# Recognition of an acyl-CoA thioesterase by a nanobody

The target is an acyl-CoA thioesterase from Rhodocyclales: MTLLPAVPVEIRELVLPMLANHHGTLFAGQGLQLMAKVAFMAARSLANCEVVMAGASAIDFLSPIPIGHVLTLRGQVVRVGRSSMTVQVTGLSEKAGSPATEVLGGTFEMVAIDADGRPCPIALP

The starting binder is a nanobody (VHH): EVKLVESGGGLVQPGGSLRLSCAASGSVSSYSFIGWYRQTPGKQRDLVADIESNGRTIYGDSVKGRFTISRDNTKNTVYLQMNSLKPEDTAVYYCYGYKRGSTPYWGQGTQVTVSS

Folding the sequences together gives this model.
């Protein structure tokens, strides 16, 4: 299968107290920010040019993410239009010795832009 | 194991019509989106059309008004009705689908040739 690059982008984040709310779990806004970062990185990697976020949808916070867990976020470009990309982000939470579980996710619409900030075509390999 | 199987490709004259089918294993409604890309010789691949789980459709600019995507949930099949075909529509057409949490799925492709 060589039609659409499917190489995901991953980042890992240790949930430290500075990222958490007073209940000891990851603040939802931080989770959203991390998802947006991964979506940006995945889209930029595919488009090999500047990208901007045009929208986000289907944002789910499925369970709390305690301090001390490692959050692995995976961004996968799953749809490519002329200048747009849809990135699916999933997040898995784990602590040492336990299986990772899906705890958050979202769908992000990204647009490739040229030096003037206008949408530009994405050249697929 | 997910399978997407295309059929309906062939040779057709300009102005003609073809209908492509993509048979999906499992429930077709479980795909976040499913549809079609095409690859023209010597050119980049294009999104042709897809349909989301909620029924919303997206079309590439060059096929709007001529192509129609539809889904039959009882047959677990996605159709691409291609009308007013042009030589520029000549390509390998690939069924493409995505389920949340997976890598994207691709069919093997079916050739469509528009020539007099």
């Amino acid at each position: 299968m060589t039609l659409l690059p499917a190489v995901p982008v991953e980042i890992r984040e240790l949930v430290l107290p500075m990222l958490a709310n007073h209940h000891g779990t990851l603040f939802a806004g931080q989770g959203l920010q991390l998802m947006a970062k991964v979506a940006f990185m995945a889209a930029r990697s595919l488009a090999n040019c500047e990208v901007v976020m045009a929208g986000a949808s289907a944002i789910d916070f499925l369970s709390p993410i305690p301090i001390g867990h490692v959050l692995t976020l995976r961004g996968q470009v799953v749809r490519v239009g002329r200048s747009s990309m849809t990135v699916q982000v999933t997040g898995l939470s784990e602590k040492a010795g336990s299986p990772a579980t899906e705890v958050l996710g979202g769908t992000f619409e990204m647009v490739a832009i040229d030096a003037d900030g206008r949408p530009c075509p994405i050249a697929l390999p | 194991e997910v399978k997407l199987v295309e059929s309906g490709g062939g040779l057709v004259q300009p102005g003609g019509s073809l209908r492509l089918s993509c048979a999906a294993s499992g429930s077709v409604s479980s795909y976040s989106f499913i549809g079609w890309y095409r690859q023209t010789p010597g050119k980049q691949r294009d999104l042709v059309a897809d349909i989301e789980s909620n029924g919303r459709t997206i079309y590439g600019d060059s096929v709007k008004g001529r192509f129609t995507i539809s889904r039959d949930n009882t047959k677990n099949t996605v159709y691409l009705q291609m009308n007013s075909l042009k030589p520029e529509d000549t390509a390998v057409y690939y069924c493409y689908g995505y389920k949340r949490g997976s890598t994207p799925y691709w069919g093997q492709g079916t050739q469509v040739t528009v020539s007099s």

The site spans several target strands, which carry Arg74, Val78, Arg79, Gln88 and Glu102, and both ends of the target chain, including Leu3 and Leu4. The nanobody meets this mixed charged and nonpolar surface with its framework and all three complementarity-determining regions (CDRs). Numbering is sequential along each chain and follows no antibody scheme.

Every structure and outcome here is computed, and none is measured. Each variant carries mutations in the binder and is compared with the parent sequence, the best design up to that point.

## 1. Phe33 to Ile

Phe33, in CDR1, rests against target Val78 and Arg79. With Ile in its place, the modelled interaction gets stronger, and this variant becomes the parent sequence.

Ile33 keeps both contacts. Binder Ser32 gains a hydrogen bond to target Gln88 and binder Tyr98 reaches target Arg74 and Gln76, although binder Arg100 loses a salt bridge to target Asp60. The smaller side chain may let its neighbours settle closer.

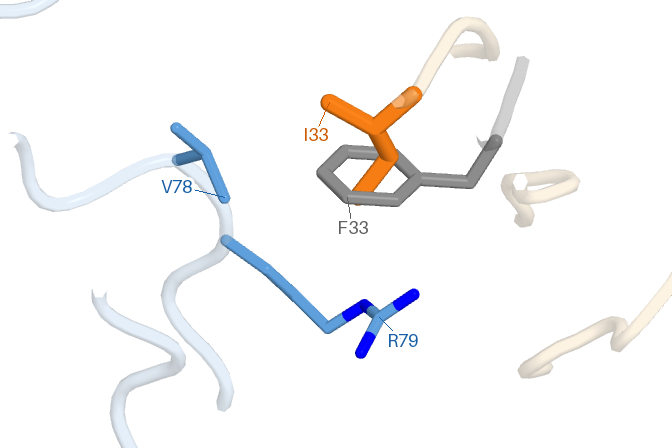
Phe33 to Ile beside target Val78 and Arg79, with the old side chain gray, the new one orange and target residues blue. Each close-up shows one of several predicted models, with close polar atoms joined by dashes; the text counts only contacts that most of the models share.

## 2. Ser32 to Ile

Ser32 of CDR1 forms a hydrogen bond to target Gln88. Mutation to Ile leaves predicted binding about the same, and the parent sequence stays.

Ile32 lies against the same glutamine, so nonpolar contact may compensate for the lost bond. Binder Tyr98 also gives up its hydrogen bond to target Arg74.

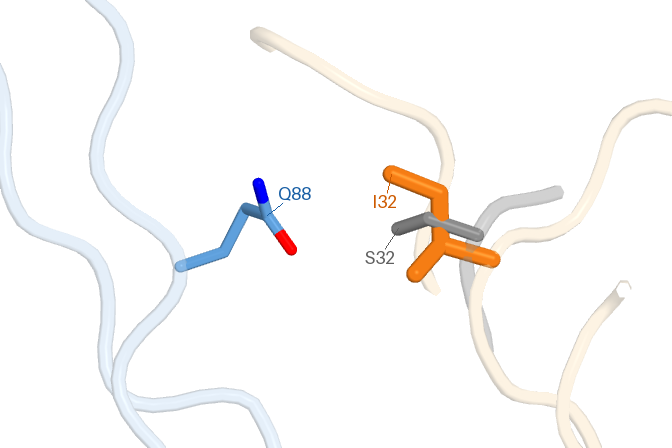
Ser32 to Ile beside target Gln88.

## 3. Tyr98 to Leu

In CDR3, Tyr98 covers target Gln76, Val78 and Gln88 and hydrogen-bonds to target Arg74. The Leu variant is strongly disfavored by the calculation and is dropped.

No reliable binding arrangement emerges. Since variant 2 loses the hydrogen bond without evident cost, the broad aromatic ring is probably the more important loss.

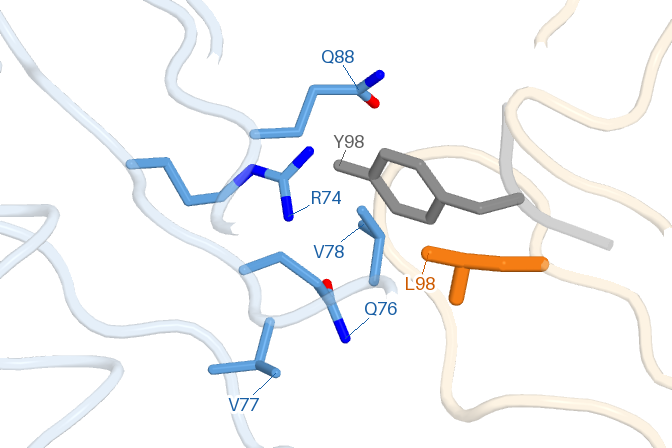
Tyr98 to Leu among target Arg74, Gln76, Val78 and Gln88.

## 4. Asp50 to Glu and Ser102 to Tyr

Asp50 in CDR2 forms a salt bridge with target Arg79, while the backbone of Ser102 in CDR3 hydrogen-bonds to target Arg74. Together, the mutations are expected to reduce affinity greatly, and neither is kept.

The nanobody can no longer be placed with confidence. Both side chains grow, so crowding is plausible, but either could be responsible.

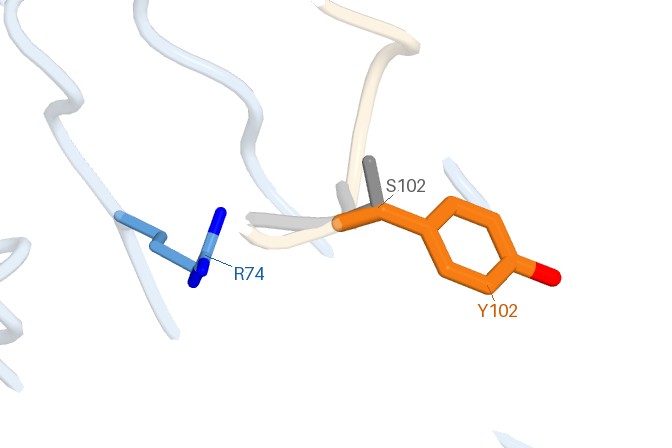
Ser102 to Tyr near target Arg74, with the variant overlaid on the parent pose.

## 5. Ile58 to Val and Thr103 to Asp

Ile58 in CDR2 lies against target Arg79, and Thr103 in CDR3 only grazes target Arg74. The double mutant is a better predicted binder and becomes the parent sequence.

Val58 retains its contact, and Asp103 forms a salt bridge with target Arg74. Binder Tyr37 and Tyr96 gain contact with target Leu3, while the latter leaves target Val78. The new charge pair is an attractive explanation, though the mutations are not tested separately.

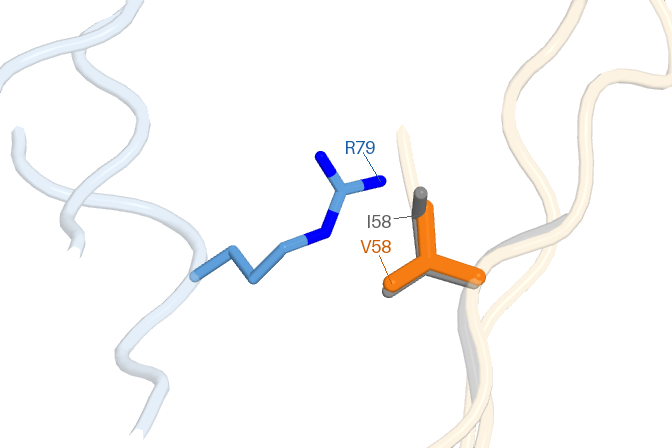
Ile58 to Val beside target Arg79.

## 6. Val58 to Ile and Asp103 to Ser

Val58 touches target Arg79, and Asp103 pairs with target Arg74. Restoring Ile while introducing Ser is predicted to weaken binding, so the parent sequence stands.

Ile58 still meets its arginine, but Ser103 has no lasting target contact. This supports a role for the salt bridge without excluding an effect of size at position 58.

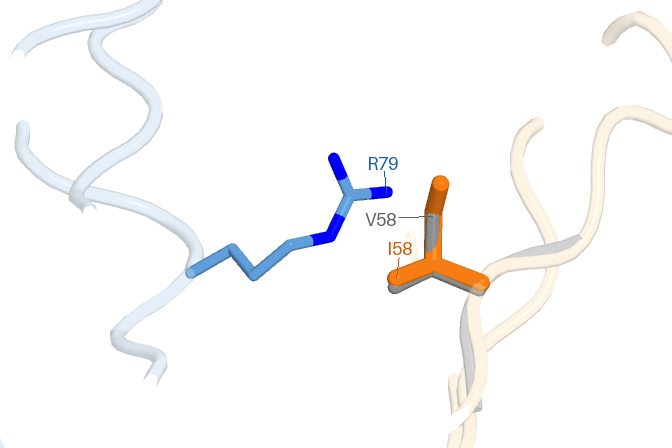
Val58 to Ile beside target Arg79.

## 7. Ile33 to Phe and Ser53 to Gly

Ile33 sits against target Val78 and Arg79, whereas Ser53 in CDR2 makes no consistent contact. The calculation disfavors this pair, and it is set aside.

Gly53 also lacks a partner. Phe33 additionally reaches target Thr86, but the bond from binder Ser32 to target Gln88 disappears. This mirrors variant 1 and suggests that the ring disturbs its neighbours, although glycine's flexibility may contribute.

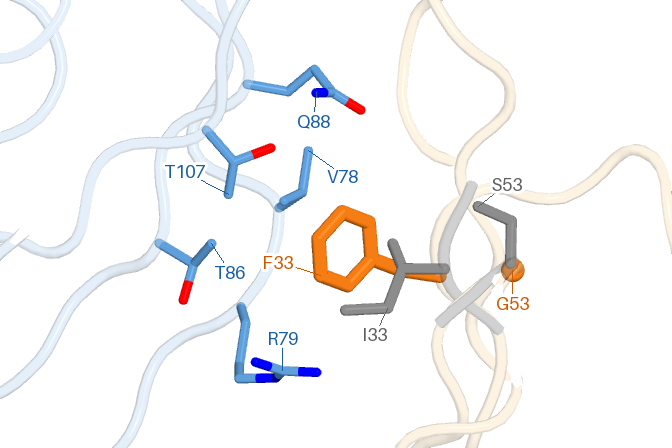
Ile33 to Phe and Ser53 to Gly, with target Val78, Arg79, Thr86 and Gln88.

## 8. Ile33 to Val

This mutation removes one carbon from the side chain that spans target Val78 and Arg79. The modelled interaction gets weaker, and Ile33 is retained.

Val33 touches target Val78 but no longer Arg79. Valine appears too short to bridge the two, which points to an intermediate size as the best fit.

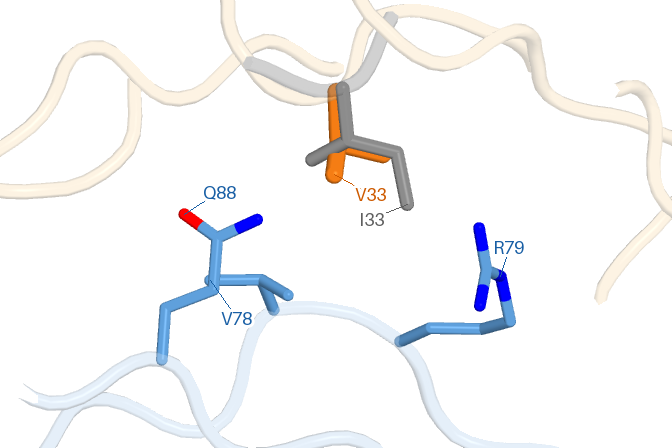
Ile33 to Val near target Val78, Arg79 and Gln88.

## 9. Ser32 to Gln

Ser32, the hydrogen-bond partner of target Gln88, is exchanged for a longer polar residue. The result is a poorer predicted binder and is not carried forward.

Gln32 only brushes that partner, and binder Tyr37 loses contact with target Leu3 and Leu4. Because Ile is tolerated here without the hydrogen bond, a wider shift in packing may explain the cost.

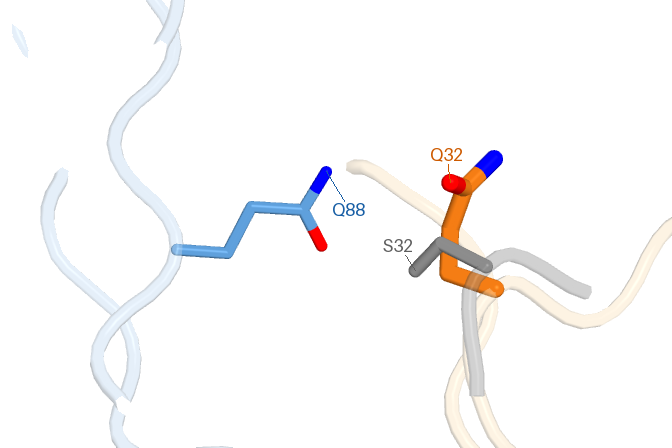
Ser32 to Gln beside target Gln88.

## 10. Arg100 to Asp and Gly101 to Glu

In CDR3, Arg100 contacts target Thr90 and forms a salt bridge with target Glu102, while Gly101 lightly touches target Arg74 and Thr90. The two acidic replacements are predicted to weaken binding severely and are discarded.

The model finds no dependable pose. Asp100 could repel target Glu102, and a side chain at binder position 101 could strain or crowd the loop.

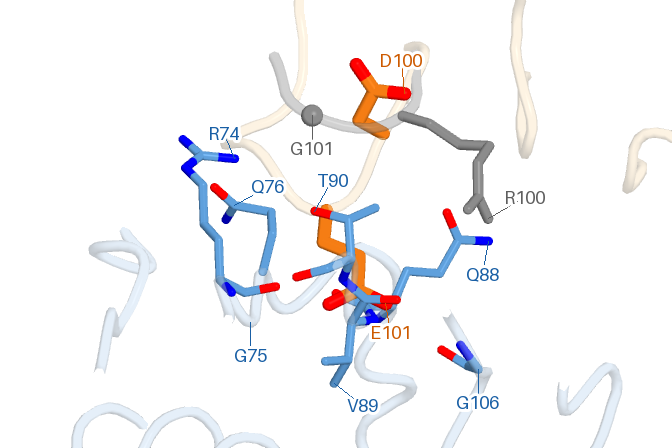
Arg100 to Asp and Gly101 to Glu, overlaid on the parent pose near target Arg74, Gln76, Gln88 and Thr90.

## 11. Asp50 to Thr and Tyr96 to Arg

Asp50 pairs with target Arg79, and Tyr96 in CDR3 rests on target Leu3 and Leu4. This variant is a far poorer predicted binder, leaving the parent sequence unchanged.

Its placement is too uncertain for contacts to be assigned. Removing a salt bridge and putting a charge beside leucines could each be costly.

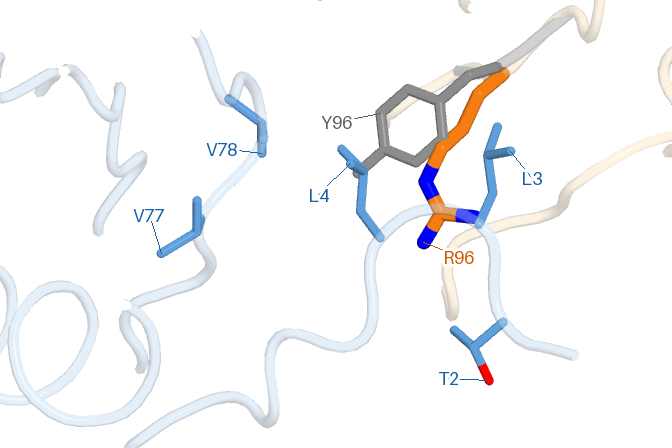
Tyr96 to Arg, overlaid on the parent pose near target Leu3, Leu4 and Val78.

## 12. Tyr96 to Leu and Tyr98 to Thr

Tyr96 contacts target Leu3 and Leu4, while Tyr98 lies across target Gln76, Val78 and Gln88. Replacing both rings is expected to reduce affinity, and the variant is dropped.

Leu96 just skims target Leu4, and Thr98 keeps only target Val78. Reduced coverage by residue 98 would agree with variant 3, but this pair alone cannot assign the loss.

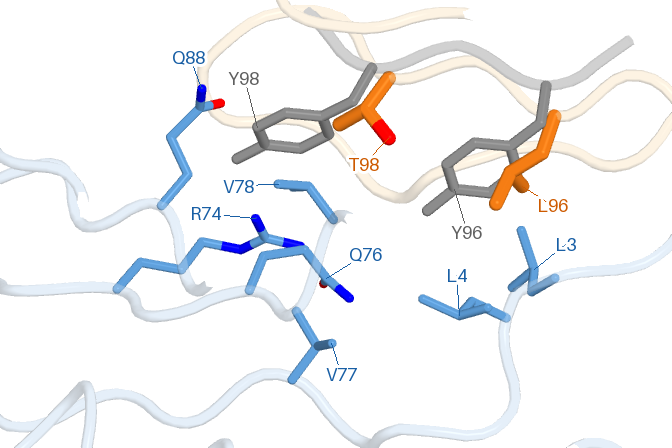
Tyr96 to Leu and Tyr98 to Thr, with target Leu3, Leu4, Gln76, Val78 and Gln88.

## 13. Tyr31 to Phe and Tyr96 to Leu

Tyr31 in CDR1 has no persistent target contact, and Tyr96 lies on target Leu3 and Leu4. This combination is favored by the calculation and becomes the parent sequence.

Leu96 contacts both leucines, while Phe31 remains without a partner. Binder Tyr98 trades target Gln88 for Leu4, and the backbone hydrogen bond to target Arg74 passes from binder Ser102 to Gly101. Leucine may suit this aliphatic patch when the neighbouring Tyr98 is present, though an indirect effect of Phe31 is possible.

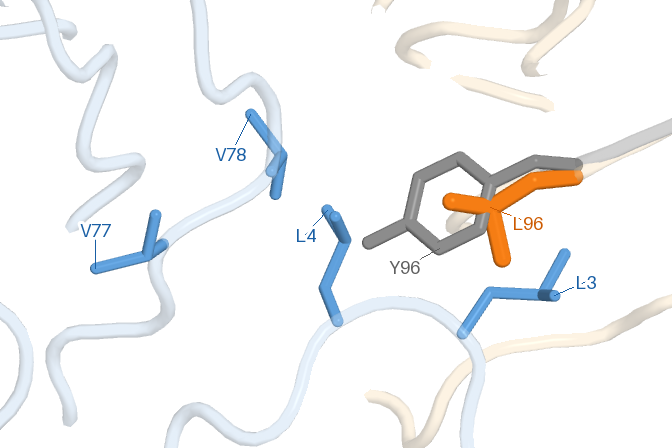
Tyr96 to Leu among target Leu3, Leu4, Val77 and Val78.

## 14. Asn54 to Gly

Asn54 in CDR2 makes no regular contact with the target. With Gly here, the modelled interaction is essentially unchanged, and the parent sequence is kept.

Gly54 makes none either, as expected of a position outside the interface. Binder Arg45 loses contact with target Leu124 at no apparent cost.

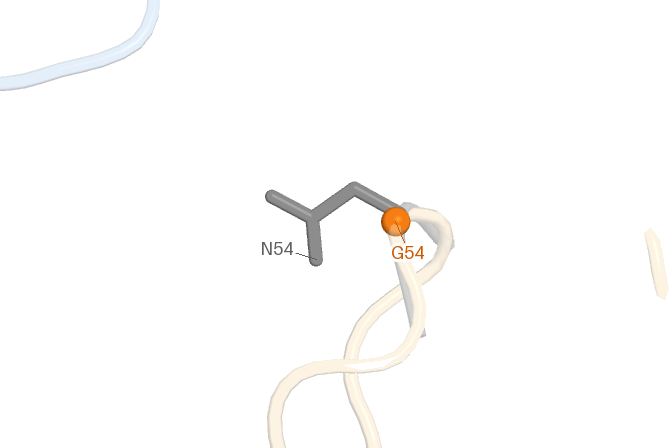
Asn54 to Gly, with no target residue near enough to be drawn.

## 15. Ser32 to Ile and Tyr98 to Leu

Ser32 bonds to target Gln88, and Tyr98 now covers target Leu4, Gln76 and Val78. The calculation heavily disfavors the double mutation, which is not adopted.

No convincing complex is predicted. On an earlier parent sequence, Ile32 alone is neutral and Leu98 alone is very damaging, so Leu98 is the likely cause.

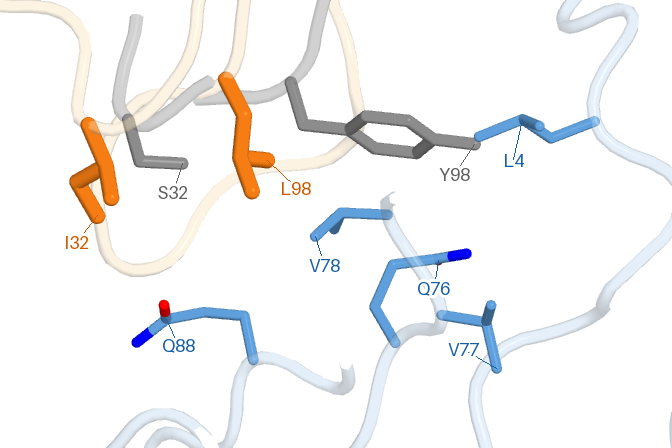
Ser32 to Ile and Tyr98 to Leu, with target Leu4, Gln76, Val78 and Gln88.

## 16. Val58 to Asp

Val58 offers a nonpolar surface to target Arg79. With Asp, the modelled interaction gets much weaker, so Val58 stays.

The variant has no trustworthy pose. An acid beside arginine might seem complementary, but binder Asp50 and Glu52 already pair with it. Another carboxylate may repel these acids while removing nonpolar contact.

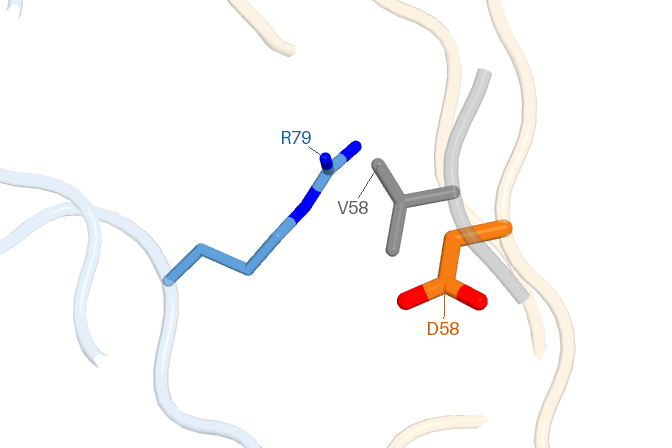
Val58 to Asp beside target Arg79.

## 17. Ile33 to Leu and Tyr98 to His

Ile33 meets target Val78 and Arg79, and Tyr98 meets target Leu4, Gln76 and Val78. These mutations are predicted to weaken binding and are not retained.

Leu33 preserves both contacts. His98 touches target Val78 and hydrogen-bonds to its backbone but misses the other two residues, and binder Arg56 loses a salt bridge to target Glu109. The smaller ring may cover too little surface, although altered branching at position 33 could also matter.

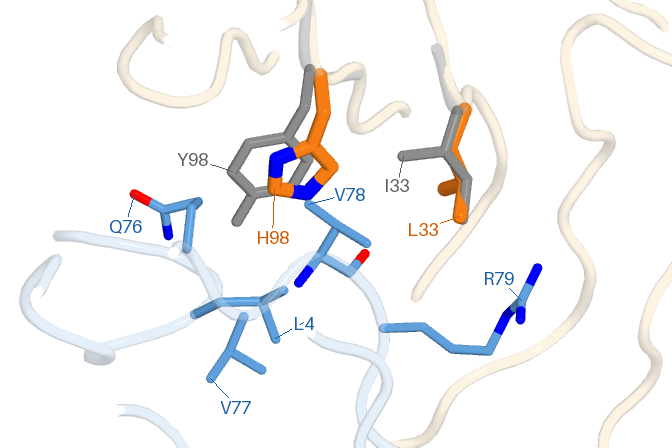
Ile33 to Leu and Tyr98 to His, with target Leu4, Gln76, Val78 and Arg79.

## The final design

The best design overall is variant 13: EVKLVESGGGLVQPGGSLRLSCAASGSVSSFSIIGWYRQTPGKQRDLVADIESNGRTVYGDSVKGRFTISRDNTKNTVYLQMNSLKPEDTAVYYCLGYKRGSDPYWGQGTQVTVSS

It carries Tyr31 to Phe, Phe33 to Ile, Ile58 to Val, Tyr96 to Leu and Thr103 to Asp. It is a far better predicted binder than the starting nanobody, and its interface is modelled with confidence.

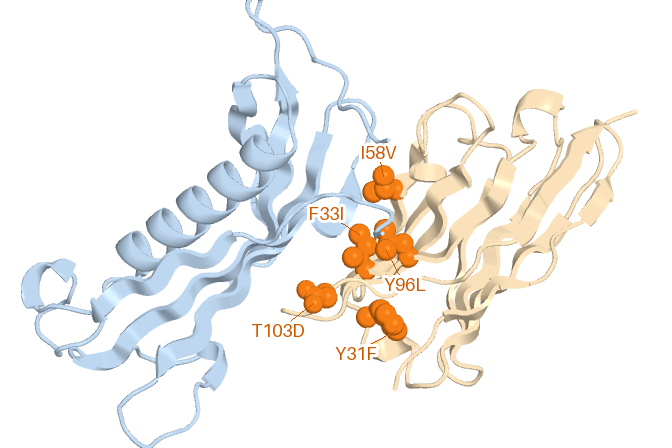
The final complex, with the target pale blue, the binder pale orange and side chains that differ from the start as orange spheres.

## What this target wants from a binder

The predictions favor closely fitted side chains over target Val78, Leu3 and Leu4. In the binder, this means Ile at 33 rather than Phe or Val, and Tyr at 98, where every variant with a replacement fares worse. Leu suits position 96 in the company of Phe31 and Tyr98. Binder framework residues Tyr37, Gln44, Arg45 and Trp106 contact the target's chain ends, though their roles are untested by mutation.

Around this patch, the favored designs pair charges: binder Asp50 and Glu52 with target Arg79, binder Asp103 with target Arg74, and binder Arg100 with target Glu102. A small nonpolar residue at binder position 58 completes the setting of target Arg79. There is some freedom at binder position 32, which accepts Ile but not Gln, and at 54, which accepts Gly.

The calculations argue most directly against Leu at binder position 98 and Asp at 58. They also strongly disfavor the paired mutations that make positions 100 and 101 acidic, or that replace Asp50 while introducing Arg96 or Tyr102. An added charge appears useful where it finds an available partner without sacrificing nonpolar contact.